The target was a bacterial protein containing a DUF5615 domain. Its binding site was a hydrophobic patch formed by helices, strands and loops, bordered by arginines and an acidic loop.

Target sequence: MRILLDENFPVDFAKLLVGDEVTTLHVHNLGWSGIKNGELLRRASRVCEVFVTLDRNLEFQQNTKVLPFGVVVLCARSNRIADLTPYIHSLLEAANRVAPGQIETVRV

The starting design was a 70-residue helical minibinder: SLKAEAERLLKEAAKAVSEFIKRYPGNKEDAKVLTFLLEEAIEEKDLGIKISIANGIIDLIAKMSKKLDQ

Predicted starting complex, target first:
């Protein structure tokens, strides 16, 4: 399963999403920082099966139902590693079950 | 040097993509992902990012091959 992390995640968070079936890419590591959501989602469709974001407003700004990948929205207090690590298990579970064109929201 | 490491990894990634396509000729969708990422790595000017994409390609190929060989 290929996961793409949105630019607002710390790059080192990608290293914490481990598994034999998981490959984690980061928008910054692809050179895609600063690309707007419409173009970003177009590029994401080329590389990922699941897009993970902190942006709770993505579905109100973009037509997510036509995407060939699933979206996981993580509702964390901040983008600091300490505030993200409690979500890792729930994030991976949501990523495994989300279908193309659907959104799973992860809350603590 | 960082430039030499980037060039070495890019050559390794390019070889791995070529070998994957030859080994799994019917797997067109995975080949498209790998080819796209390889093109991104070639065009990338930041050496650290080029290295990160090249390593990502190698990791993807290992996991794709494991799944396909089942």

Every structure and effect on binding described here was computed, not measured.

Binder helix 2 lay against target R2, W32, R46 and V47, while helix 3 ran from target L30 past T23 to the loop containing D20. Each variant was made from the current lead, initially the starting design, and compared with it. All mutations were in the binder.

The first mutation, K63Y, replaced a helix 3 lysine that hydrogen-bonded to the backbone of target G19 and V22 and rested against D20. The variant ranked worse and could not be placed reliably on the target. Tyrosine was probably a poor substitute for a flexible, positive side chain beside an acidic loop.

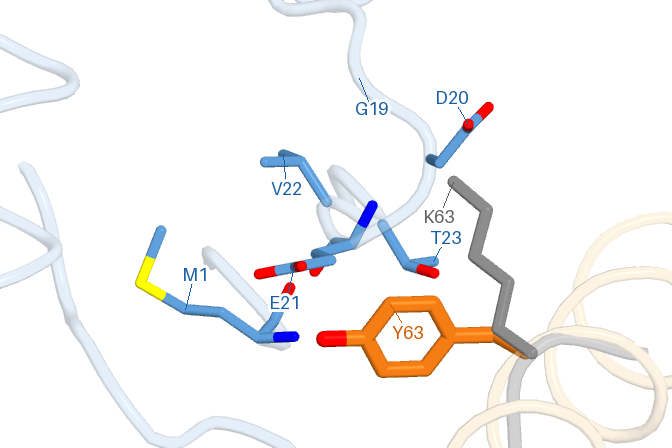
K63Y is overlaid on the lead's pose near target G19, D20 and V22, with the old side chain gray, the new one orange and target residues blue. Throughout, dashed lines are the polar contacts of just the one model drawn; only those that persist from model to model count as bonds in the text.

In F36Y/L37F/E44W, the original F36 lay against target W32, R46 and V47, L37 touched V47, and the loop residue E44 grazed target L30 and G31. This variant was expected to be a far weaker binder. Its binding mode was uncertain. The larger side chains may have crowded the interface, but their effects could not be separated.

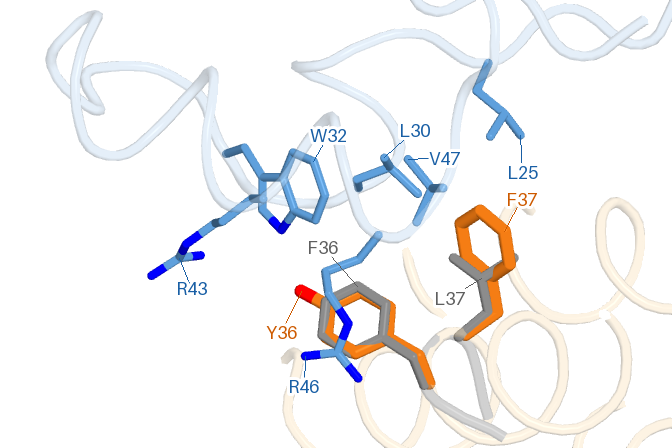
F36Y and L37F are overlaid on the lead's pose beside target W32, R46 and V47.

V33W/I49R changed a helix 2 valine that touched target R2 and a helix 3 isoleucine that covered target L30 and G31. It ranked far worse, and no dependable complex emerged. Excess bulk at position 33 or a charge in place of nonpolar packing at position 49 could have been responsible.

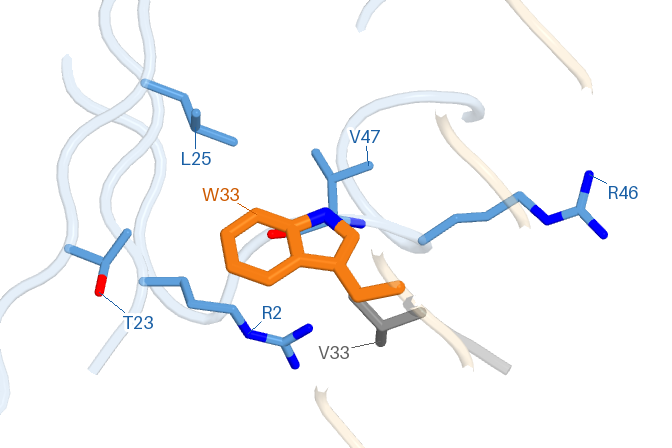
V33W is shown among target R2, T23, L25, R46 and V47.

D30E/F36D/I53Y altered D30, which brushed target R2, F36 in the hydrophobic patch, and I53, which sat on target L30. The prediction was for a much weaker binder, with no well-defined placement. Exchanging a phenyl ring for a short carboxylate plausibly cost packing and added a desolvation penalty, although the other mutations may have contributed.

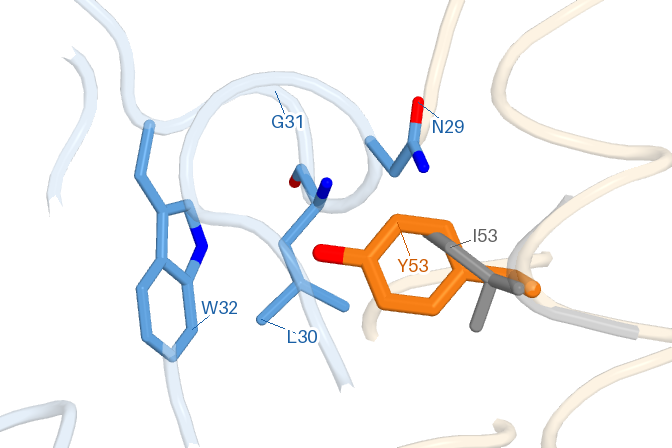
I53Y is overlaid on the lead's pose near target N29, L30, G31 and W32.

F36Q/K63L removed both the ring beside target W32 and the amine that bonded to the backbone of target G19 and V22. This pair ranked far worse, leaving the starting design as the current lead. No trustworthy contacts were available, but both helices had presumably lost a point of attachment.

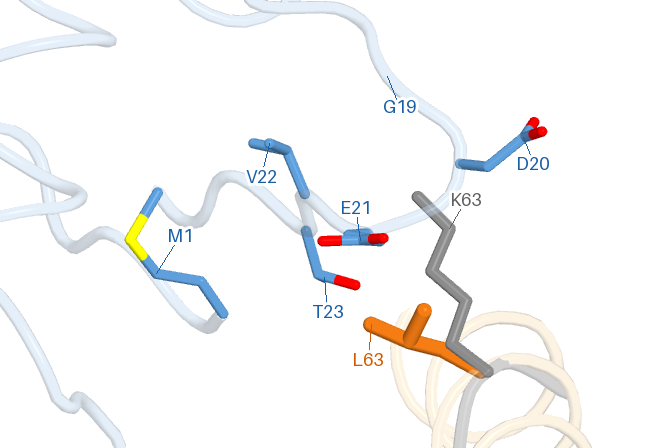
K63L is overlaid on the lead's pose beside target G19, D20 and V22.

G56T added a side chain at a helix 3 position that had no steady contact with the target. The variant ranked far better and became the current lead. T56 only grazed target L25 and L30, yet elsewhere binder E40 gained a salt bridge to target R43, binder K67 gained one to target E21, and binder K63 settled against target T23. Threonine may have filled a small gap or stiffened the helix relative to glycine, improving the fit of the whole binder.

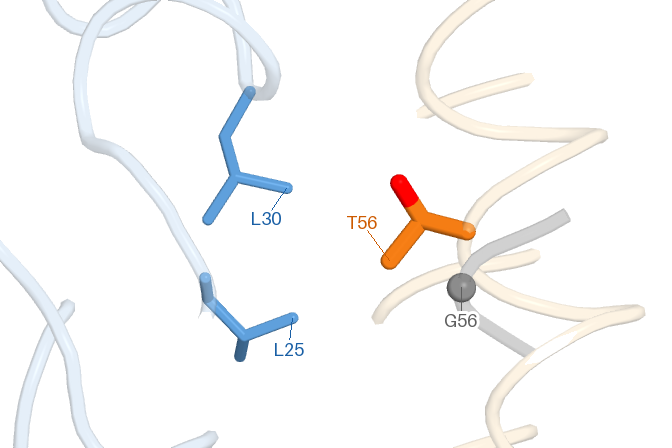
G56T is shown with target L25 and L30.

F36E/L60Q/K63L replaced F36 in the hydrophobic patch, L60 against target R2 and T23, and K63 against target V22 and T23. It ranked far worse. The binder shifted, with E36 forming a salt bridge to target R46, Q60 touching target L25, and L63 finding no steady partner. Binder E40 left target W32 and R43 for R46, while binder D30 lost its salt bridge to target R2 and binder K32 brought a like charge near that arginine. The new ion pairs apparently could not repay these costs.

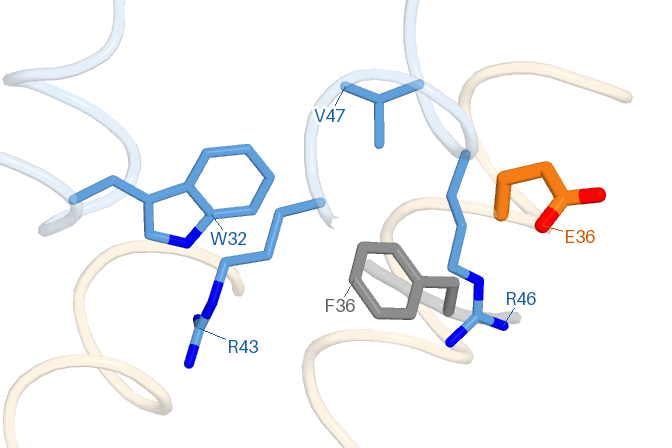
F36E is shown with target W32, R43, R46 and V47.

V33E/L60Q put polar groups in place of V33, then in light contact with target R2, R46 and V47, and L60, which lay on target R2 and T23. A far weaker binder was expected, and its orientation was unresolved. Despite the nearby arginines, one or both positions seemed to need a nonpolar side chain.

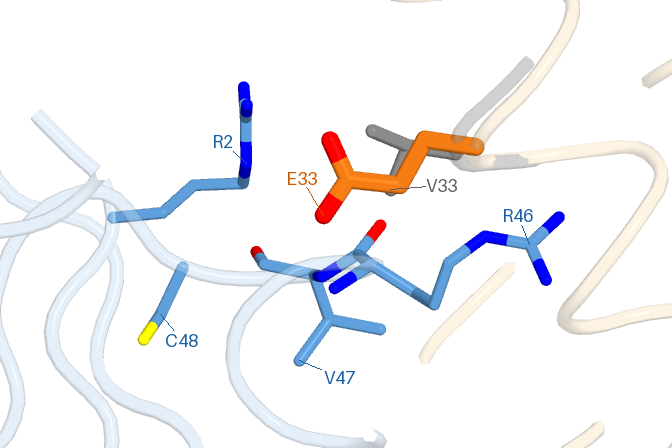
V33E is overlaid on the lead's pose near target R2, R46 and V47.

K67R exchanged the lysine near the end of helix 3 that formed a salt bridge with target E21. The ranking hardly moved, and the current lead was kept. R67 rested against E21 without the salt bridge, suggesting that this particular ion pair was dispensable.

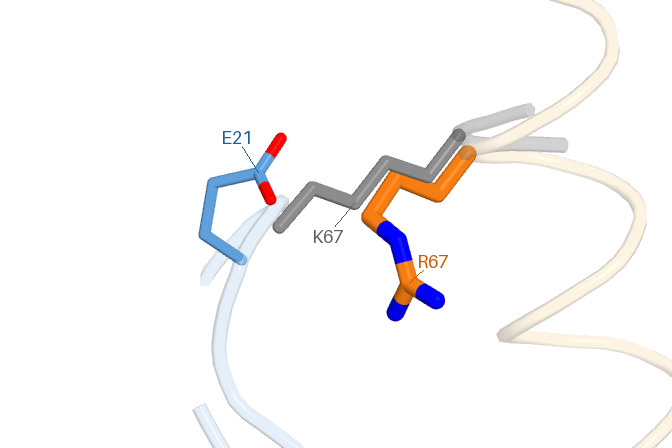
K67R is shown beside target E21.

F36W/I53Y enlarged F36, which contacted target W32, R46 and V47, and I53, which contacted target L30. The variant ranked worse. W36 kept the old partners and reached target R43, Y53 hydrogen-bonded to target W32, and binder V33 and T56 also gained contacts. However, binder E40 lost its bonds to target W32 and R43, and binder I49 left target G31. The larger rings may have displaced interactions worth more than those they added.

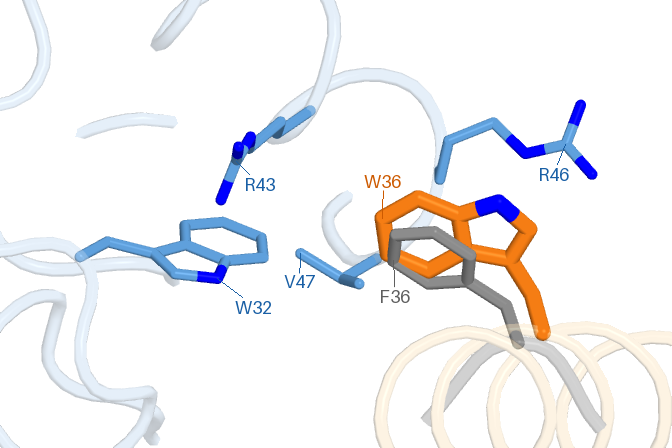
F36W is shown among target W32, R43, R46 and V47.

E29S/L60M changed a helix 2 glutamate with no steady partner and the leucine against target R2 and T23. Expected to be a stronger binder, this variant became the current lead. S29 hydrogen-bonded to target R2, M60 lay across target T23 and L25, and binder V33 closed onto target V47. Binder E40 lost its bonds to target W32 and R43, and binder K63 left target T23, so those contacts were evidently not essential. The new hydrogen bond, methionine's adaptable shape, or both could explain the gain.

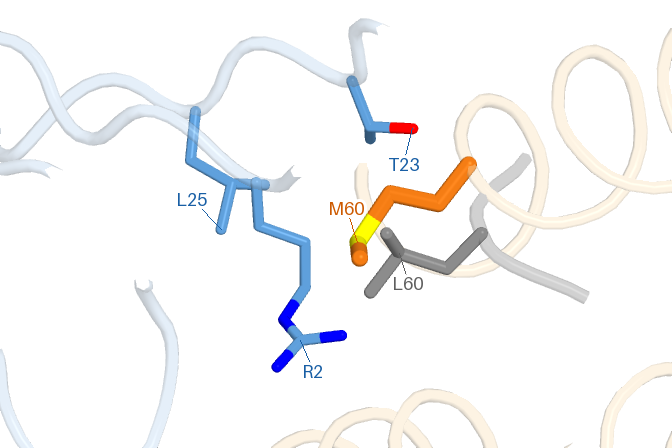
L60M is shown with target R2, T23 and L25.

F36L/M60I/K67I replaced the ring in the hydrophobic patch, the methionine on target T23 and L25, and a lysine that now bonded to the backbone of target G19 and V22. It ranked far worse. I60 kept the methionine's partners, but L36 held only target R46, and I67 merely brushed target E21 and V22. Poorer coverage of the patch and lost hydrogen bonds were likely contributors.

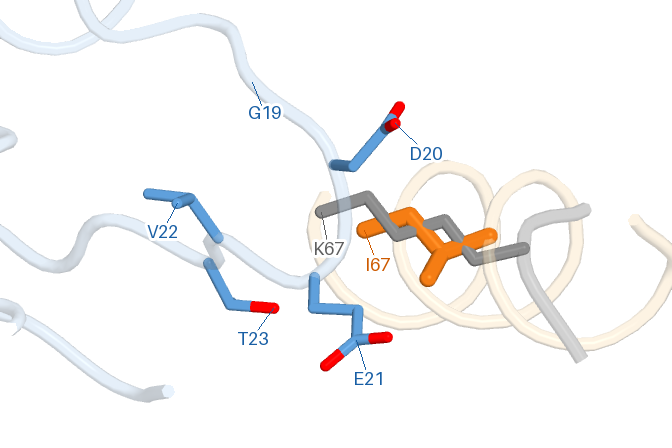
K67I is shown beside target G19, D20, E21 and V22.

S29E/V33Q altered the serine bonded to target R2 and the valine between target R2 and V47. The result was expected to be a much weaker binder and had no reliable docked arrangement. Because earlier leads had tolerated E29, suspicion fell more on the longer, polar Q33, although it was not tested alone.

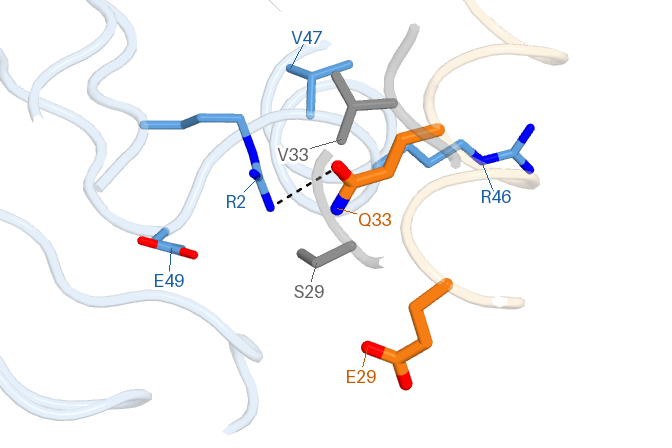
S29E and V33Q are shown with target R2, R46, V47 and E49.

I58L/M64V/K67R lay entirely in helix 3, where I58 had no steady target contact, M64 touched target T23, and K67 engaged the target's acidic loop. It ranked better and was carried forward as the current lead. L58 still had no partner, V64 only skimmed target T23, R67 rested on target E21, and binder M60 lost touch with target L25. These contacts did not explain the gain. K67R had been neutral in an earlier lead, hinting at a role for the other mutations or for the combination.

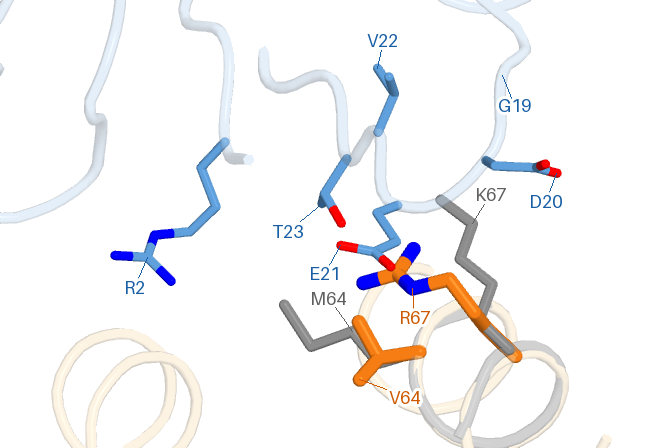
M64V and K67R are shown near target D20, E21, V22 and T23.

I49K put a charge where isoleucine lay against target G31. The variant ranked about the same and was not adopted. K49 preserved that contact, and binder T56 gained a hydrogen bond to the backbone of target N29. Lysine's hydrocarbon stem could probably supply the packing while its amine stayed in water.

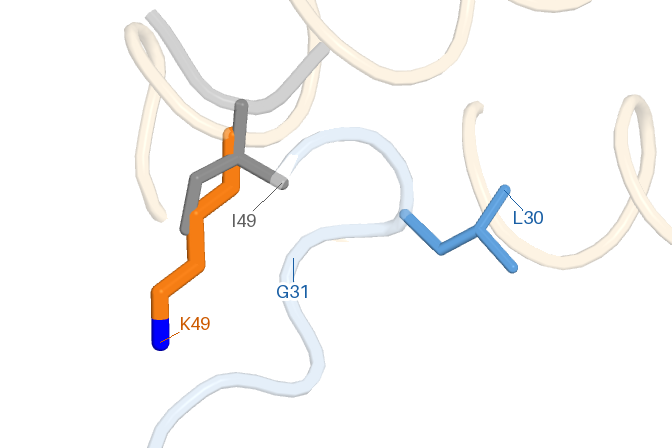
I49K is shown beside target L30 and G31.

R67H replaced the arginine resting on target E21. Predicted binding was essentially unchanged, so the current lead kept R67. H67 touched both target D20 and E21, consistent with a peripheral position that accepted several polar side chains.

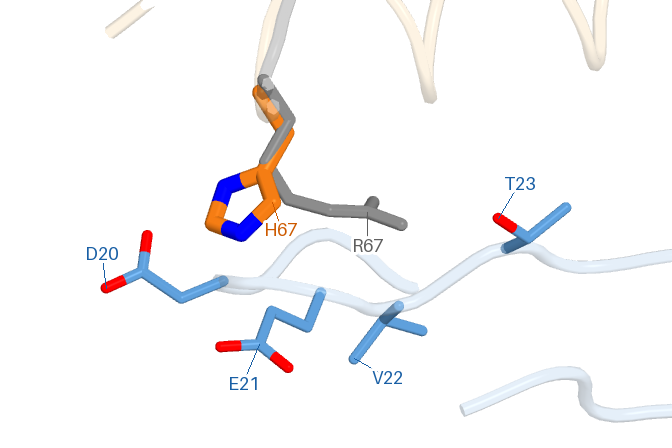
R67H is shown with target D20, E21, V22 and T23.

F36I/E40L/R67A changed F36 in the hydrophobic patch, E40, by now only grazing target W32 and R43, and R67 on target E21. This combination ranked worse. The binder shifted so that L40 took over target W32, R46 and V47, while I36 kept only V47 and A67 had no steady contact. Target R2 lost its bonds to binder S29 and D30 and faced the positive binder K32. Leucine may have partly replaced the ring, at the expense of the polar network around R2.

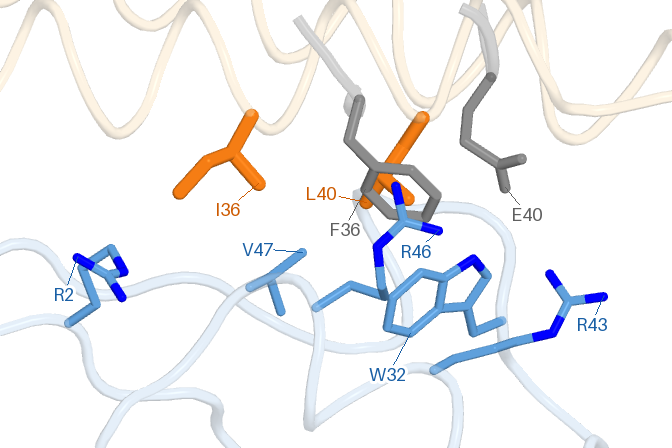
F36I and E40L are shown with target R2, W32, R43, R46 and V47.

V33M lengthened the side chain between target R2 and V47. It ranked far worse and was set aside. M33 kept both partners, binder L37 and M60 gained contacts with target V47 and L25 respectively, and binder T56 lost its packing against target L30. These changes did not readily account for so large a drop, but all the variants at position 33 were consistent with a space suited to compact valine.

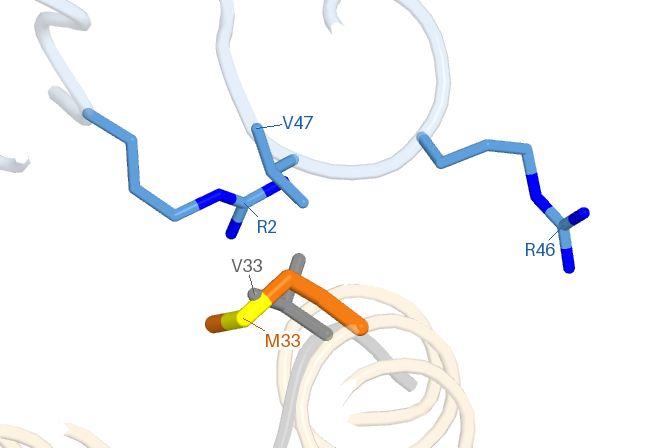
V33M is shown among target R2, R46 and V47.

The best design overall carried E29S/G56T/I58L/L60M/M64V/K67R. It ranked far better than the start, and its interface was predicted with confidence.

Final sequence: SLKAEAERLLKEAAKAVSEFIKRYPGNKSDAKVLTFLLEEAIEEKDLGIKISIANTILDMIAKVSKRLDQ

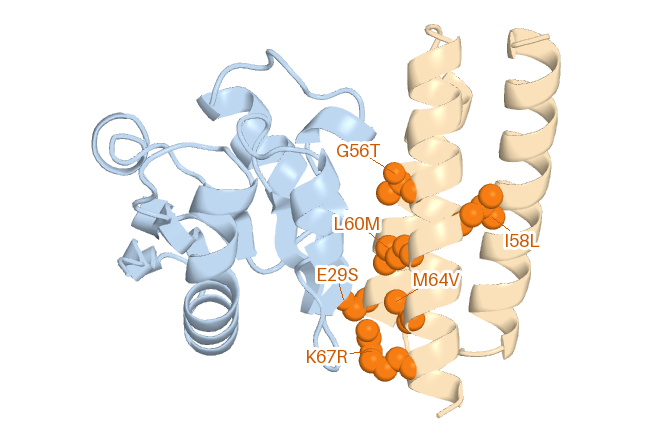
The final complex is shown with the target pale blue, the binder pale orange and side chains that differ from the start as orange spheres.

For this target, the predictions favored a closely fitted nonpolar center with polar edges. On binder helix 2, that meant phenylalanine at 36 against target W32, R46 and V47, valine at 33 between target R2 and V47, and serine at 29 and aspartate at 30 to engage R2. Binder L37, I53 and T56 gathered around target L30, with threonine in place of glycine giving the clearest gain from a single mutation. Binder S52 hydrogen-bonded to the backbone of target N29, and a nonpolar residue at binder position 60 covered target T23. Near the acidic loop, lysine was preferred to tyrosine at 63, whereas 67 accepted lysine, arginine or histidine. Position 49, over target G31, accepted isoleucine or lysine.

The predictions disfavored larger or polar residues at 33, the combinations containing glutamine at 60, and every variant that replaced F36, although F36 was never changed alone. Added bulk or a new salt bridge was not favored when it came at the cost of that central fit.